# Side-chain changes in a minibinder against a MarR-type protein

The starting design was a 70-residue minibinder directed at an HTH marR-type domain-containing protein from Bacillota. All structures and outcomes here are computational predictions, not experimental measurements.

Target: MIQKNQSLKKEEEVVQSFVAINKEIIKFTNQNASSLGLTVLQMGILNTIYGIPNITLKSISERLSVPKSTVSVNVDELVNLGLIERKPSSEDRREVKLKVTTQGRETSIKAIENSTSYKAMSLALEQLQETEIQTLLHIHKNLLNSLQQLN

Starting binder: MTAKEFLKSILRVRKGELSEEDIAFIKSIVLSENGENVYEKFKKKGFSGESAKQLLNNIAAIKYLAEEEQ

Modelled complex:
Amino acid sequence: MIQKNQSLKKEEEVVQSFVAINKEIIKFTNQNASSLGLTVLQMGILNTIYGIPNITLKSISERLSVPKSTVSVNVDELVNLGLIERKPSSEDRREVKLKVTTQGRETSIKAIENSTSYKAMSLALEQLQETEIQTLLHIHKNLLNSLQQLN
Amino acid sequence: MTAKEFLKSILRVRKGELSEEDIAFIKSIVLSENGENVYEKFKKKGFSGESAKQLLNNIAAIKYLAEEEQ
Repeated sequence: MIQKNQSLKKEEEVVQSFVAINKEIIKFTNQNASSLGLTVLQMGILNTIYGIPNITLKSISERLSVPKSTVSVNVDELVNLGLIERKPSSEDRREVKLKVTTQGRETSIKAIENSTSYKAMSLALEQLQETEIQTLLHIHKNLLNSLQQLN
Repeated sequence: MTAKEFLKSILRVRKGELSEEDIAFIKSIVLSENGENVYEKFKKKGFSGESAKQLLNNIAAIKYLAEEEQ
């Protein structure tokens, strides 16, 4: 027997499969943001403000794990695009609150609708039976739970 | 898809761990005009840190679905 561990790298094959699928899923997100004239980060910031009205730059930075300076630059551009507005806090004038405009709300709703429609994924899943889809979801849930327990 | 179905999906809760009271609380928070301390409000209600993070990560979608159901 001269065959080495090639078939015994199942964990590598599984990880590589997740990486490949995730790259394709990231393309959907990029296409969604691009269709709205936004970067992925800008779409994320806009959706955060839609979901949490009157949020601060600090809170966005913490939630997205992005430096506050980077958030501030992208917030400036979203203001220039007419999608969000700054409002001073009535309690703390140094604390700026962020709110979507009418156009910003509509843009965020389009982003959410595009994300939840998953057109490309829906087409890909047409090649699978419902039982296969449910098995896939079950396996992912169990694997995720196992991985989280090891951390 | 309903907000309830979406919440069950993202929280990966066991049977019975997401009550109608929990769903109503989440909806009340996401429909609120006050966005401060949302994470802490979920934690104070009894959601785990992981569940509170999942709610925040998906808050825009939850809000969208909750608004559709009004």

The binder's fourth helix lay across a patch that included target Tyr50, Gly51, Ile52 and Ile112, with charged residues at its edges. A binder loop spanning Glu33 to Glu36 met target Pro53, Asn54 and Lys97. Each round mutated the best design so far, the incumbent, and was compared with it.

## Round 1: S32A+N57D

Binder Ser32, in the loop, grazed target Pro53, while Asn57 in helix 4 had no steady partner. Predicted affinity rose, and this variant became the incumbent. Ala32 still only grazed Pro53 and Asp57 found no partner, so the contacts did not explain the gain, nor could either mutation be credited alone.

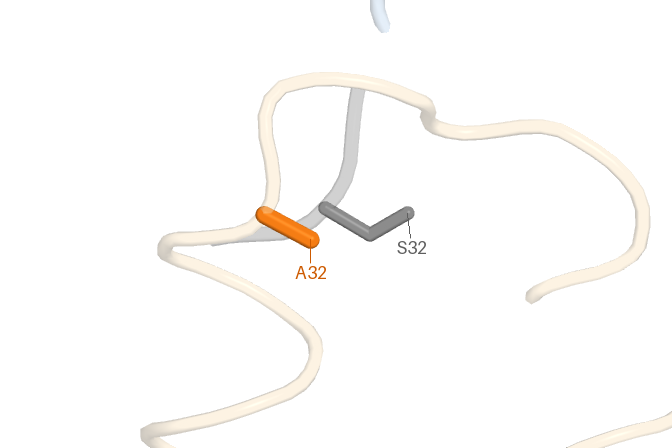
S32A, with the old side chain gray and the new one orange; target residues, blue in the close-ups, are too distant to appear here. The close-ups each come from a single predicted structure, whose polar contacts are dashed; the description keeps to bonds found in a majority of the models.

## Round 2: E36R

Binder Glu36, in the loop, formed a salt bridge with target Lys97. Predicted affinity fell sharply, and the variant could not be placed reliably on the target. Arginine probably replaced an attraction to the lysine with repulsion.

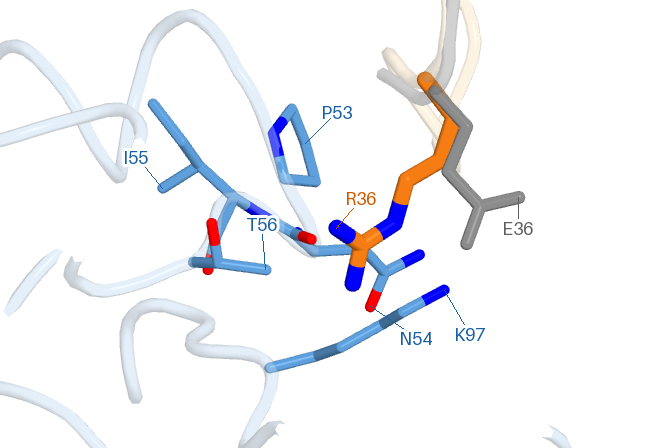
E36R overlaid on the incumbent's pose, near target Asn54 and Lys97.

## Round 3: N34F

The binder's loop residue Asn34 lightly touched target Pro53 and Asn54. Phenylalanine was predicted to impair binding severely, leaving no dependable pose. The ring may have been too bulky, or the loop's shape may have relied on a small polar residue.

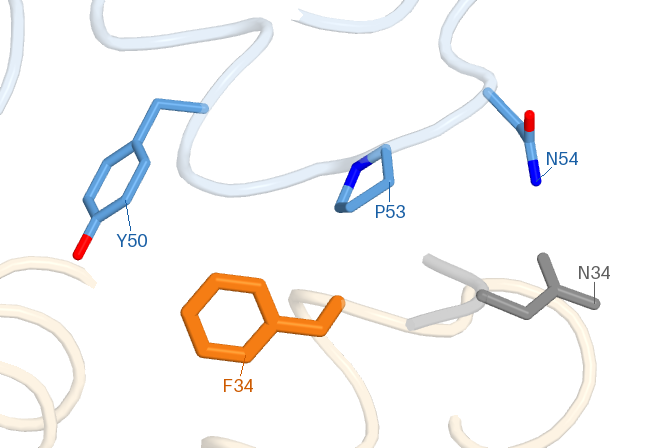
N34F overlaid on the incumbent's pose, near target Tyr50, Pro53 and Asn54.

## Round 4: R12Y

Binder Arg12, in helix 1, made no lasting target contact. The variant underperformed in silico. Tyr12 brushed target Lys141, and binder Glu68 no longer sat near the like-charged target Glu113. Neither change accounted for the decline.

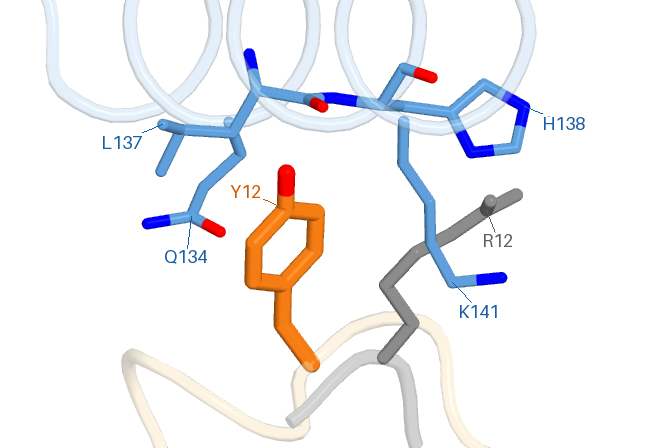
R12Y near target Leu137, His138 and Lys141, with the old binder laid onto the new pose.

## Round 5: G35Q

Binder Gly35, in the loop, shared a backbone-to-backbone hydrogen bond with target Pro53. With glutamine, predicted affinity was much lower. The bond disappeared, and Gln35 only skimmed target Gly51, Ile52 and Pro53. Having no side chain, glycine probably allowed a close approach or a backbone conformation that larger residues resist.

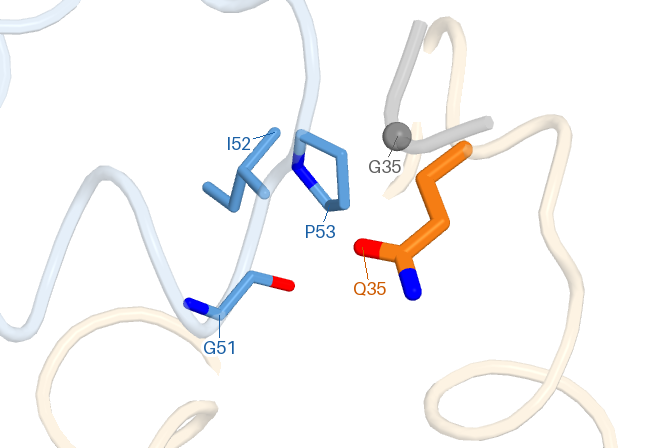
G35Q beside target Gly51, Ile52 and Pro53.

## Round 6: I59Y+A60E

In helix 4, binder Ile59 rested against target Gly51 and Ile52, and Ala60 against target Asn47 and Tyr50. Predicted affinity dropped steeply, and the placement became uncertain. A larger ring could have crowded this snug surface, and burying a glutamate would be costly; either might have sufficed.

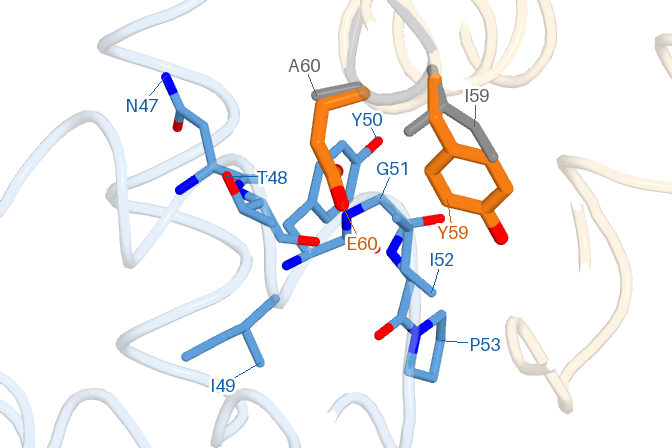
I59Y+A60E overlaid on the incumbent's pose, near target Asn47, Tyr50, Gly51 and Ile52.

## Round 7: K63R+E67D

Binder Lys63 lay against target Tyr50 and hydrogen-bonded to its backbone. One helical turn along, Glu67 contacted and hydrogen-bonded to the same tyrosine and formed a salt bridge with target Arg105. The pair underperformed heavily in silico. Arg63 spread over target Tyr50, Gly51 and Pro53 without the hydrogen bond, while Asp67 scarcely reached Tyr50 or Arg105. Although both charges were preserved, the altered side-chain lengths apparently spoiled the polar geometry.

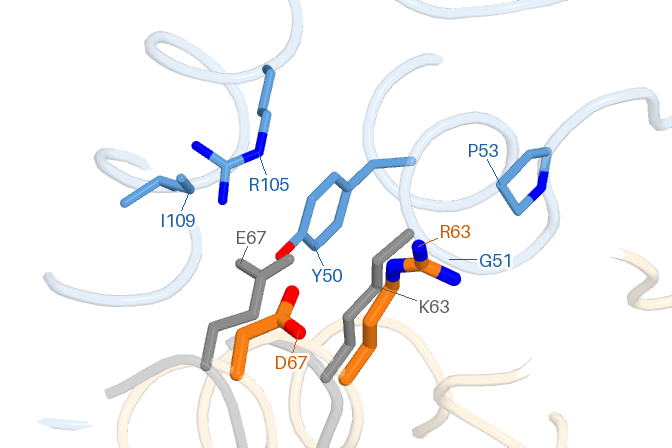
K63R+E67D beside target Tyr50, Gly51, Pro53 and Arg105.

## Round 8: L56E+K63I

In helix 4, binder Leu56 leaned on target Arg63, and binder Lys63 bonded to the backbone of target Tyr50. Predicted affinity was far lower, with no trustworthy pose. Isoleucine cannot donate lysine's side-chain hydrogen bond, and glutamate, despite the nearby arginine, may have replaced leucine's nonpolar contact poorly.

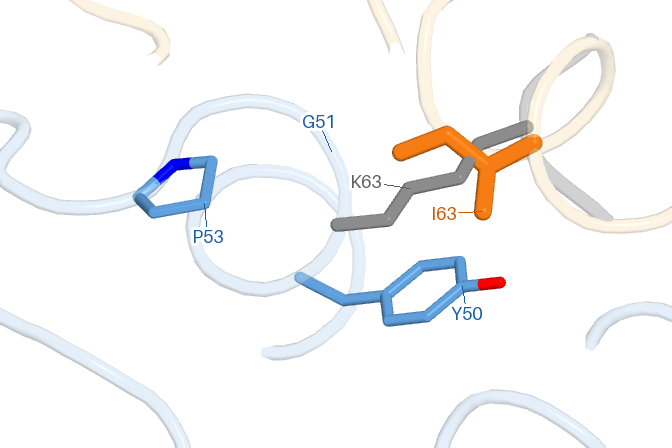
K63I overlaid on the incumbent's pose, near target Tyr50, Gly51 and Pro53.

## Round 9: K53E

Binder Lys53, in helix 4, had no steady contact with the target. The variant outperformed the incumbent in silico and replaced it. Glu53 formed a salt bridge with target Arg63, and binder Asp57, carried from round 1, now did so too. Binder Glu68 also ceased to sit near target Glu113. Reversing the charge probably turned this end of the helix into an acidic patch suited to the arginine.

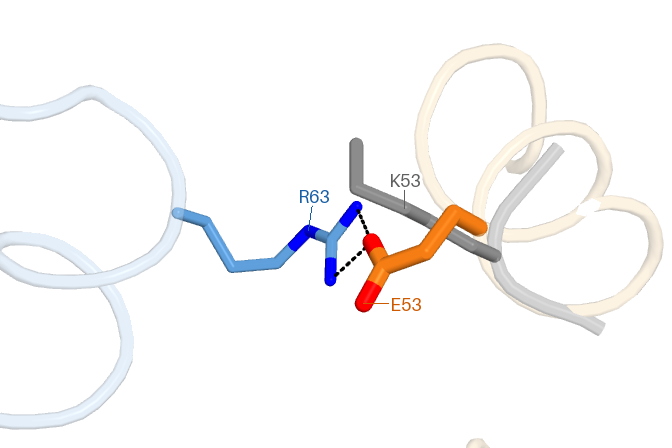
K53E beside target Arg63.

## Round 10: K63R+E67K

Binder Lys63 and Glu67 hydrogen-bonded to target Tyr50, with Glu67 also paired to target Arg105. Predicted affinity fell markedly. Arg63 kept the backbone bond this time and contacted target Tyr50, Gly51 and Pro53, but Lys67 merely grazed Tyr50. Binder Asn34 also lost a hydrogen bond that it made to target Asn54 in the incumbent. Losing the acid opposite Arg105 was a plausible cause, although arginine's contribution was not isolated.

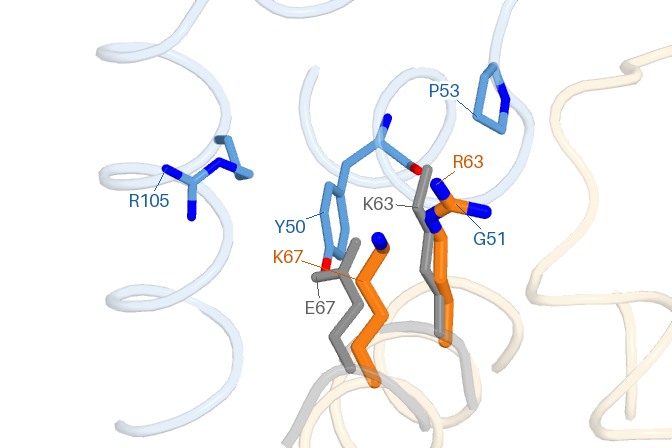
K63R+E67K beside target Tyr50, Gly51, Pro53 and Arg105.

## Round 11: D22N

Binder Asp22, in helix 2, had no regular target partner. Predicted affinity was essentially unchanged, and the incumbent stayed. Asn22 was equally unengaged, suggesting that this charge mattered little to the interface.

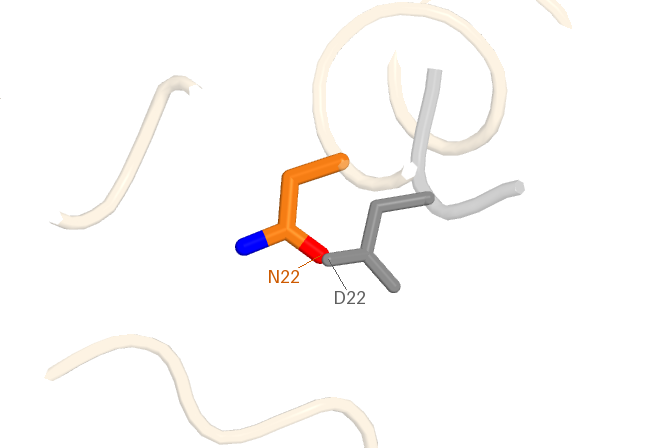
D22N, with no target residue close enough to be drawn.

## Round 12: A61I+K63W

In helix 4, binder Ala61 just reached target Ile112, while Lys63 was hydrogen-bonded to target Tyr50. The mutations were predicted to impair binding greatly, and no reliable arrangement emerged. Both added bulk, and tryptophan's rigid ring was unlikely to reproduce lysine's flexible reach to the target backbone.

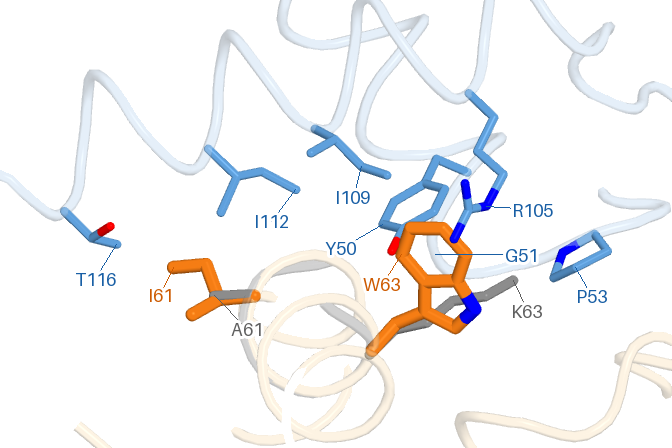
A61I+K63W overlaid on the incumbent's pose, near target Tyr50, Gly51 and Ile112.

## Round 13: E36A+L56I

Binder Glu36 lay against target Asn54 and paired with Lys97, despite the nearby negative charge of target Glu91. Binder Leu56 contacted target Ile52 and Arg63. Predicted affinity was substantially lower, and the pose was unresolved. Alanine's inability to form the salt bridge was a likely factor, though isoleucine's different branching may also have disturbed the packing.

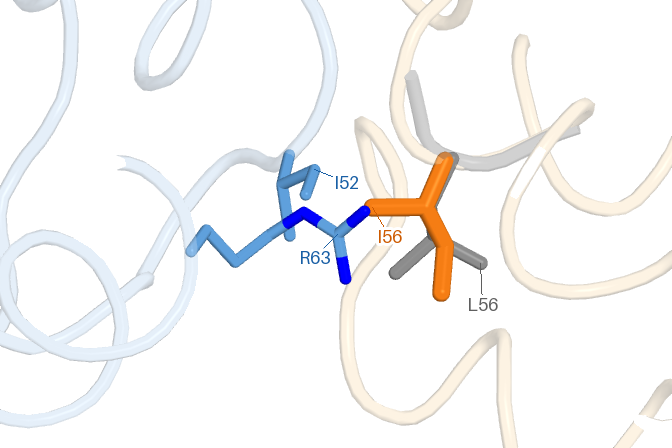
L56I overlaid on the incumbent's pose, near target Ile52 and Arg63.

## Round 14: A32E+G35L

In the loop, binder Ala32 brushed target Pro53, and Gly35 bonded to that proline's backbone. The variant underperformed badly in silico and lacked a convincing pose. Leucine plausibly obstructed the backbone approach, as glutamine seemed to in round 5; the effect of Glu32 remained unknown.

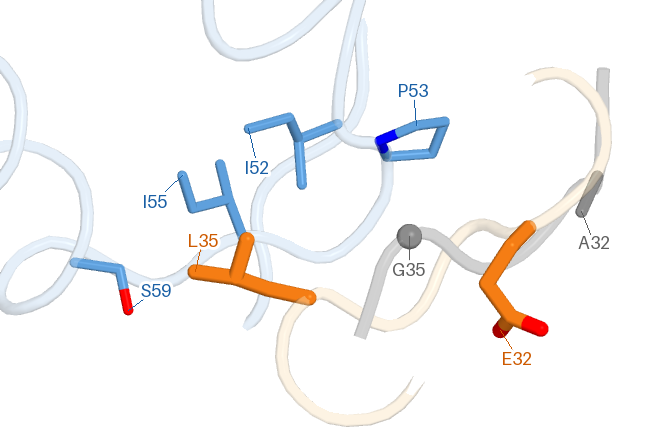
A32E+G35L overlaid on the incumbent's pose, near target Ile52, Pro53 and Ile55.

## Round 15: E36Y+E53D

Binder Glu36 and Glu53 formed salt bridges with target Lys97 and Arg63, respectively. Predicted affinity fell a long way, and the binder's position was indeterminate. Tyrosine removed the charge facing Lys97, consistent with the earlier losses at position 36. Aspartate might also have been too short, but was not tested alone.

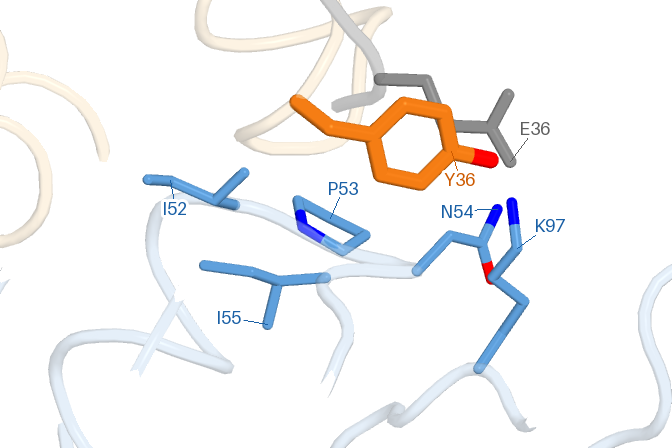
E36Y overlaid on the incumbent's pose, near target Asn54 and Lys97.

## Round 16: E33W+K63E

The binder's loop residue Glu33 now touched target Pro53 and Asn54 only lightly, while binder Lys63 bonded to target Tyr50. Predicted affinity was much lower, without a credible pose. Glutamate cannot donate a hydrogen bond to a backbone carbonyl, and tryptophan may have crowded the loop.

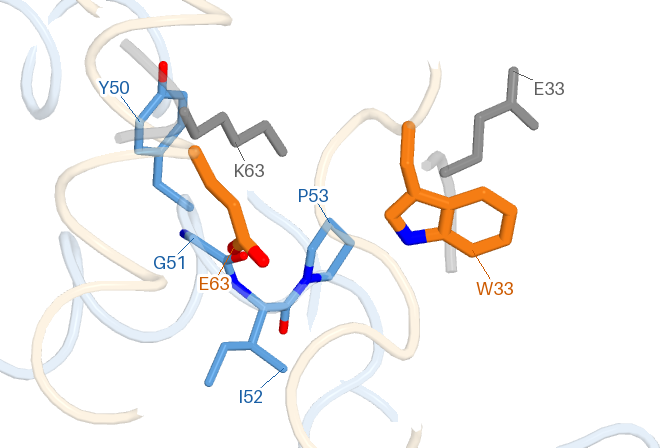
E33W+K63E overlaid on the incumbent's pose, near target Tyr50, Gly51 and Pro53.

## Round 17: E33R+E67L

Binder Glu33 skimmed target Pro53 and Asn54, and binder Glu67 engaged target Tyr50 and Arg105. The combination was predicted to impair binding strongly and gave no settled pose. Leucine can form neither of Glu67's polar interactions, a likely explanation, although the charge reversal at position 33 could have contributed.

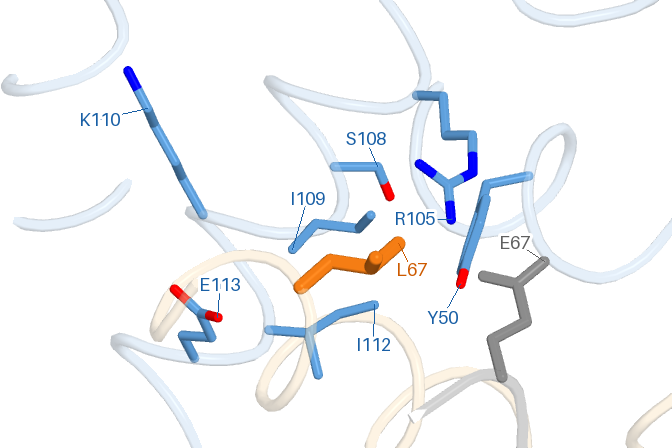
E67L overlaid on the incumbent's pose, near target Tyr50, Arg105 and Ile109.

## The resulting design

The best design was that of round 9, carrying S32A+K53E+N57D. Its predicted affinity was far higher than that of the start, and its interface was modelled with confidence.

Final binder: MTAKEFLKSILRVRKGELSEEDIAFIKSIVLAENGENVYEKFKKKGFSGESAEQLLDNIAAIKYLAEEEQ

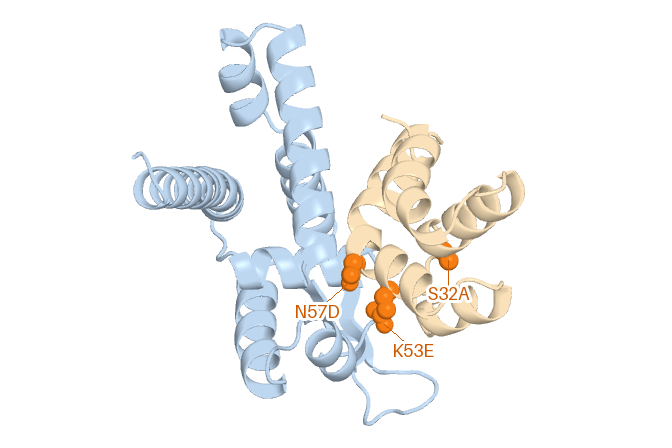
The final complex, with the target pale blue, the binder pale orange and the side chains that differ from the start as orange spheres.

## What the target wants from a binder

In the binder's loop, the predictions favored glycine at 35 against the backbone of target Pro53, glutamate at 36 facing target Lys97, and asparagine rather than an aromatic ring at 34, beside target Asn54. On helix 4, they favored acids at 53 and 57 facing target Arg63. Single mutations supported these preferences at positions 34, 35, 36 and 53.

The rest of helix 4 packed through Leu56, Ile59 and the small Ala60, while Lys63 and Glu67 secured target Tyr50 and Glu67 reached target Arg105. These positions were changed only in pairs, so their individual requirements remained inferences. Binder Tyr64, never mutated, covered target Ile109 and Ile112 and hydrogen-bonded to Glu113.

Overall, the predictions favored preserving this close-fitting core and matching charge at its edge. They argued against adding bulk at the loop's contact points or the packed helix face, removing the acids opposite target Lys97 and Arg105, and assuming that a side chain of the same charge will fit equally well.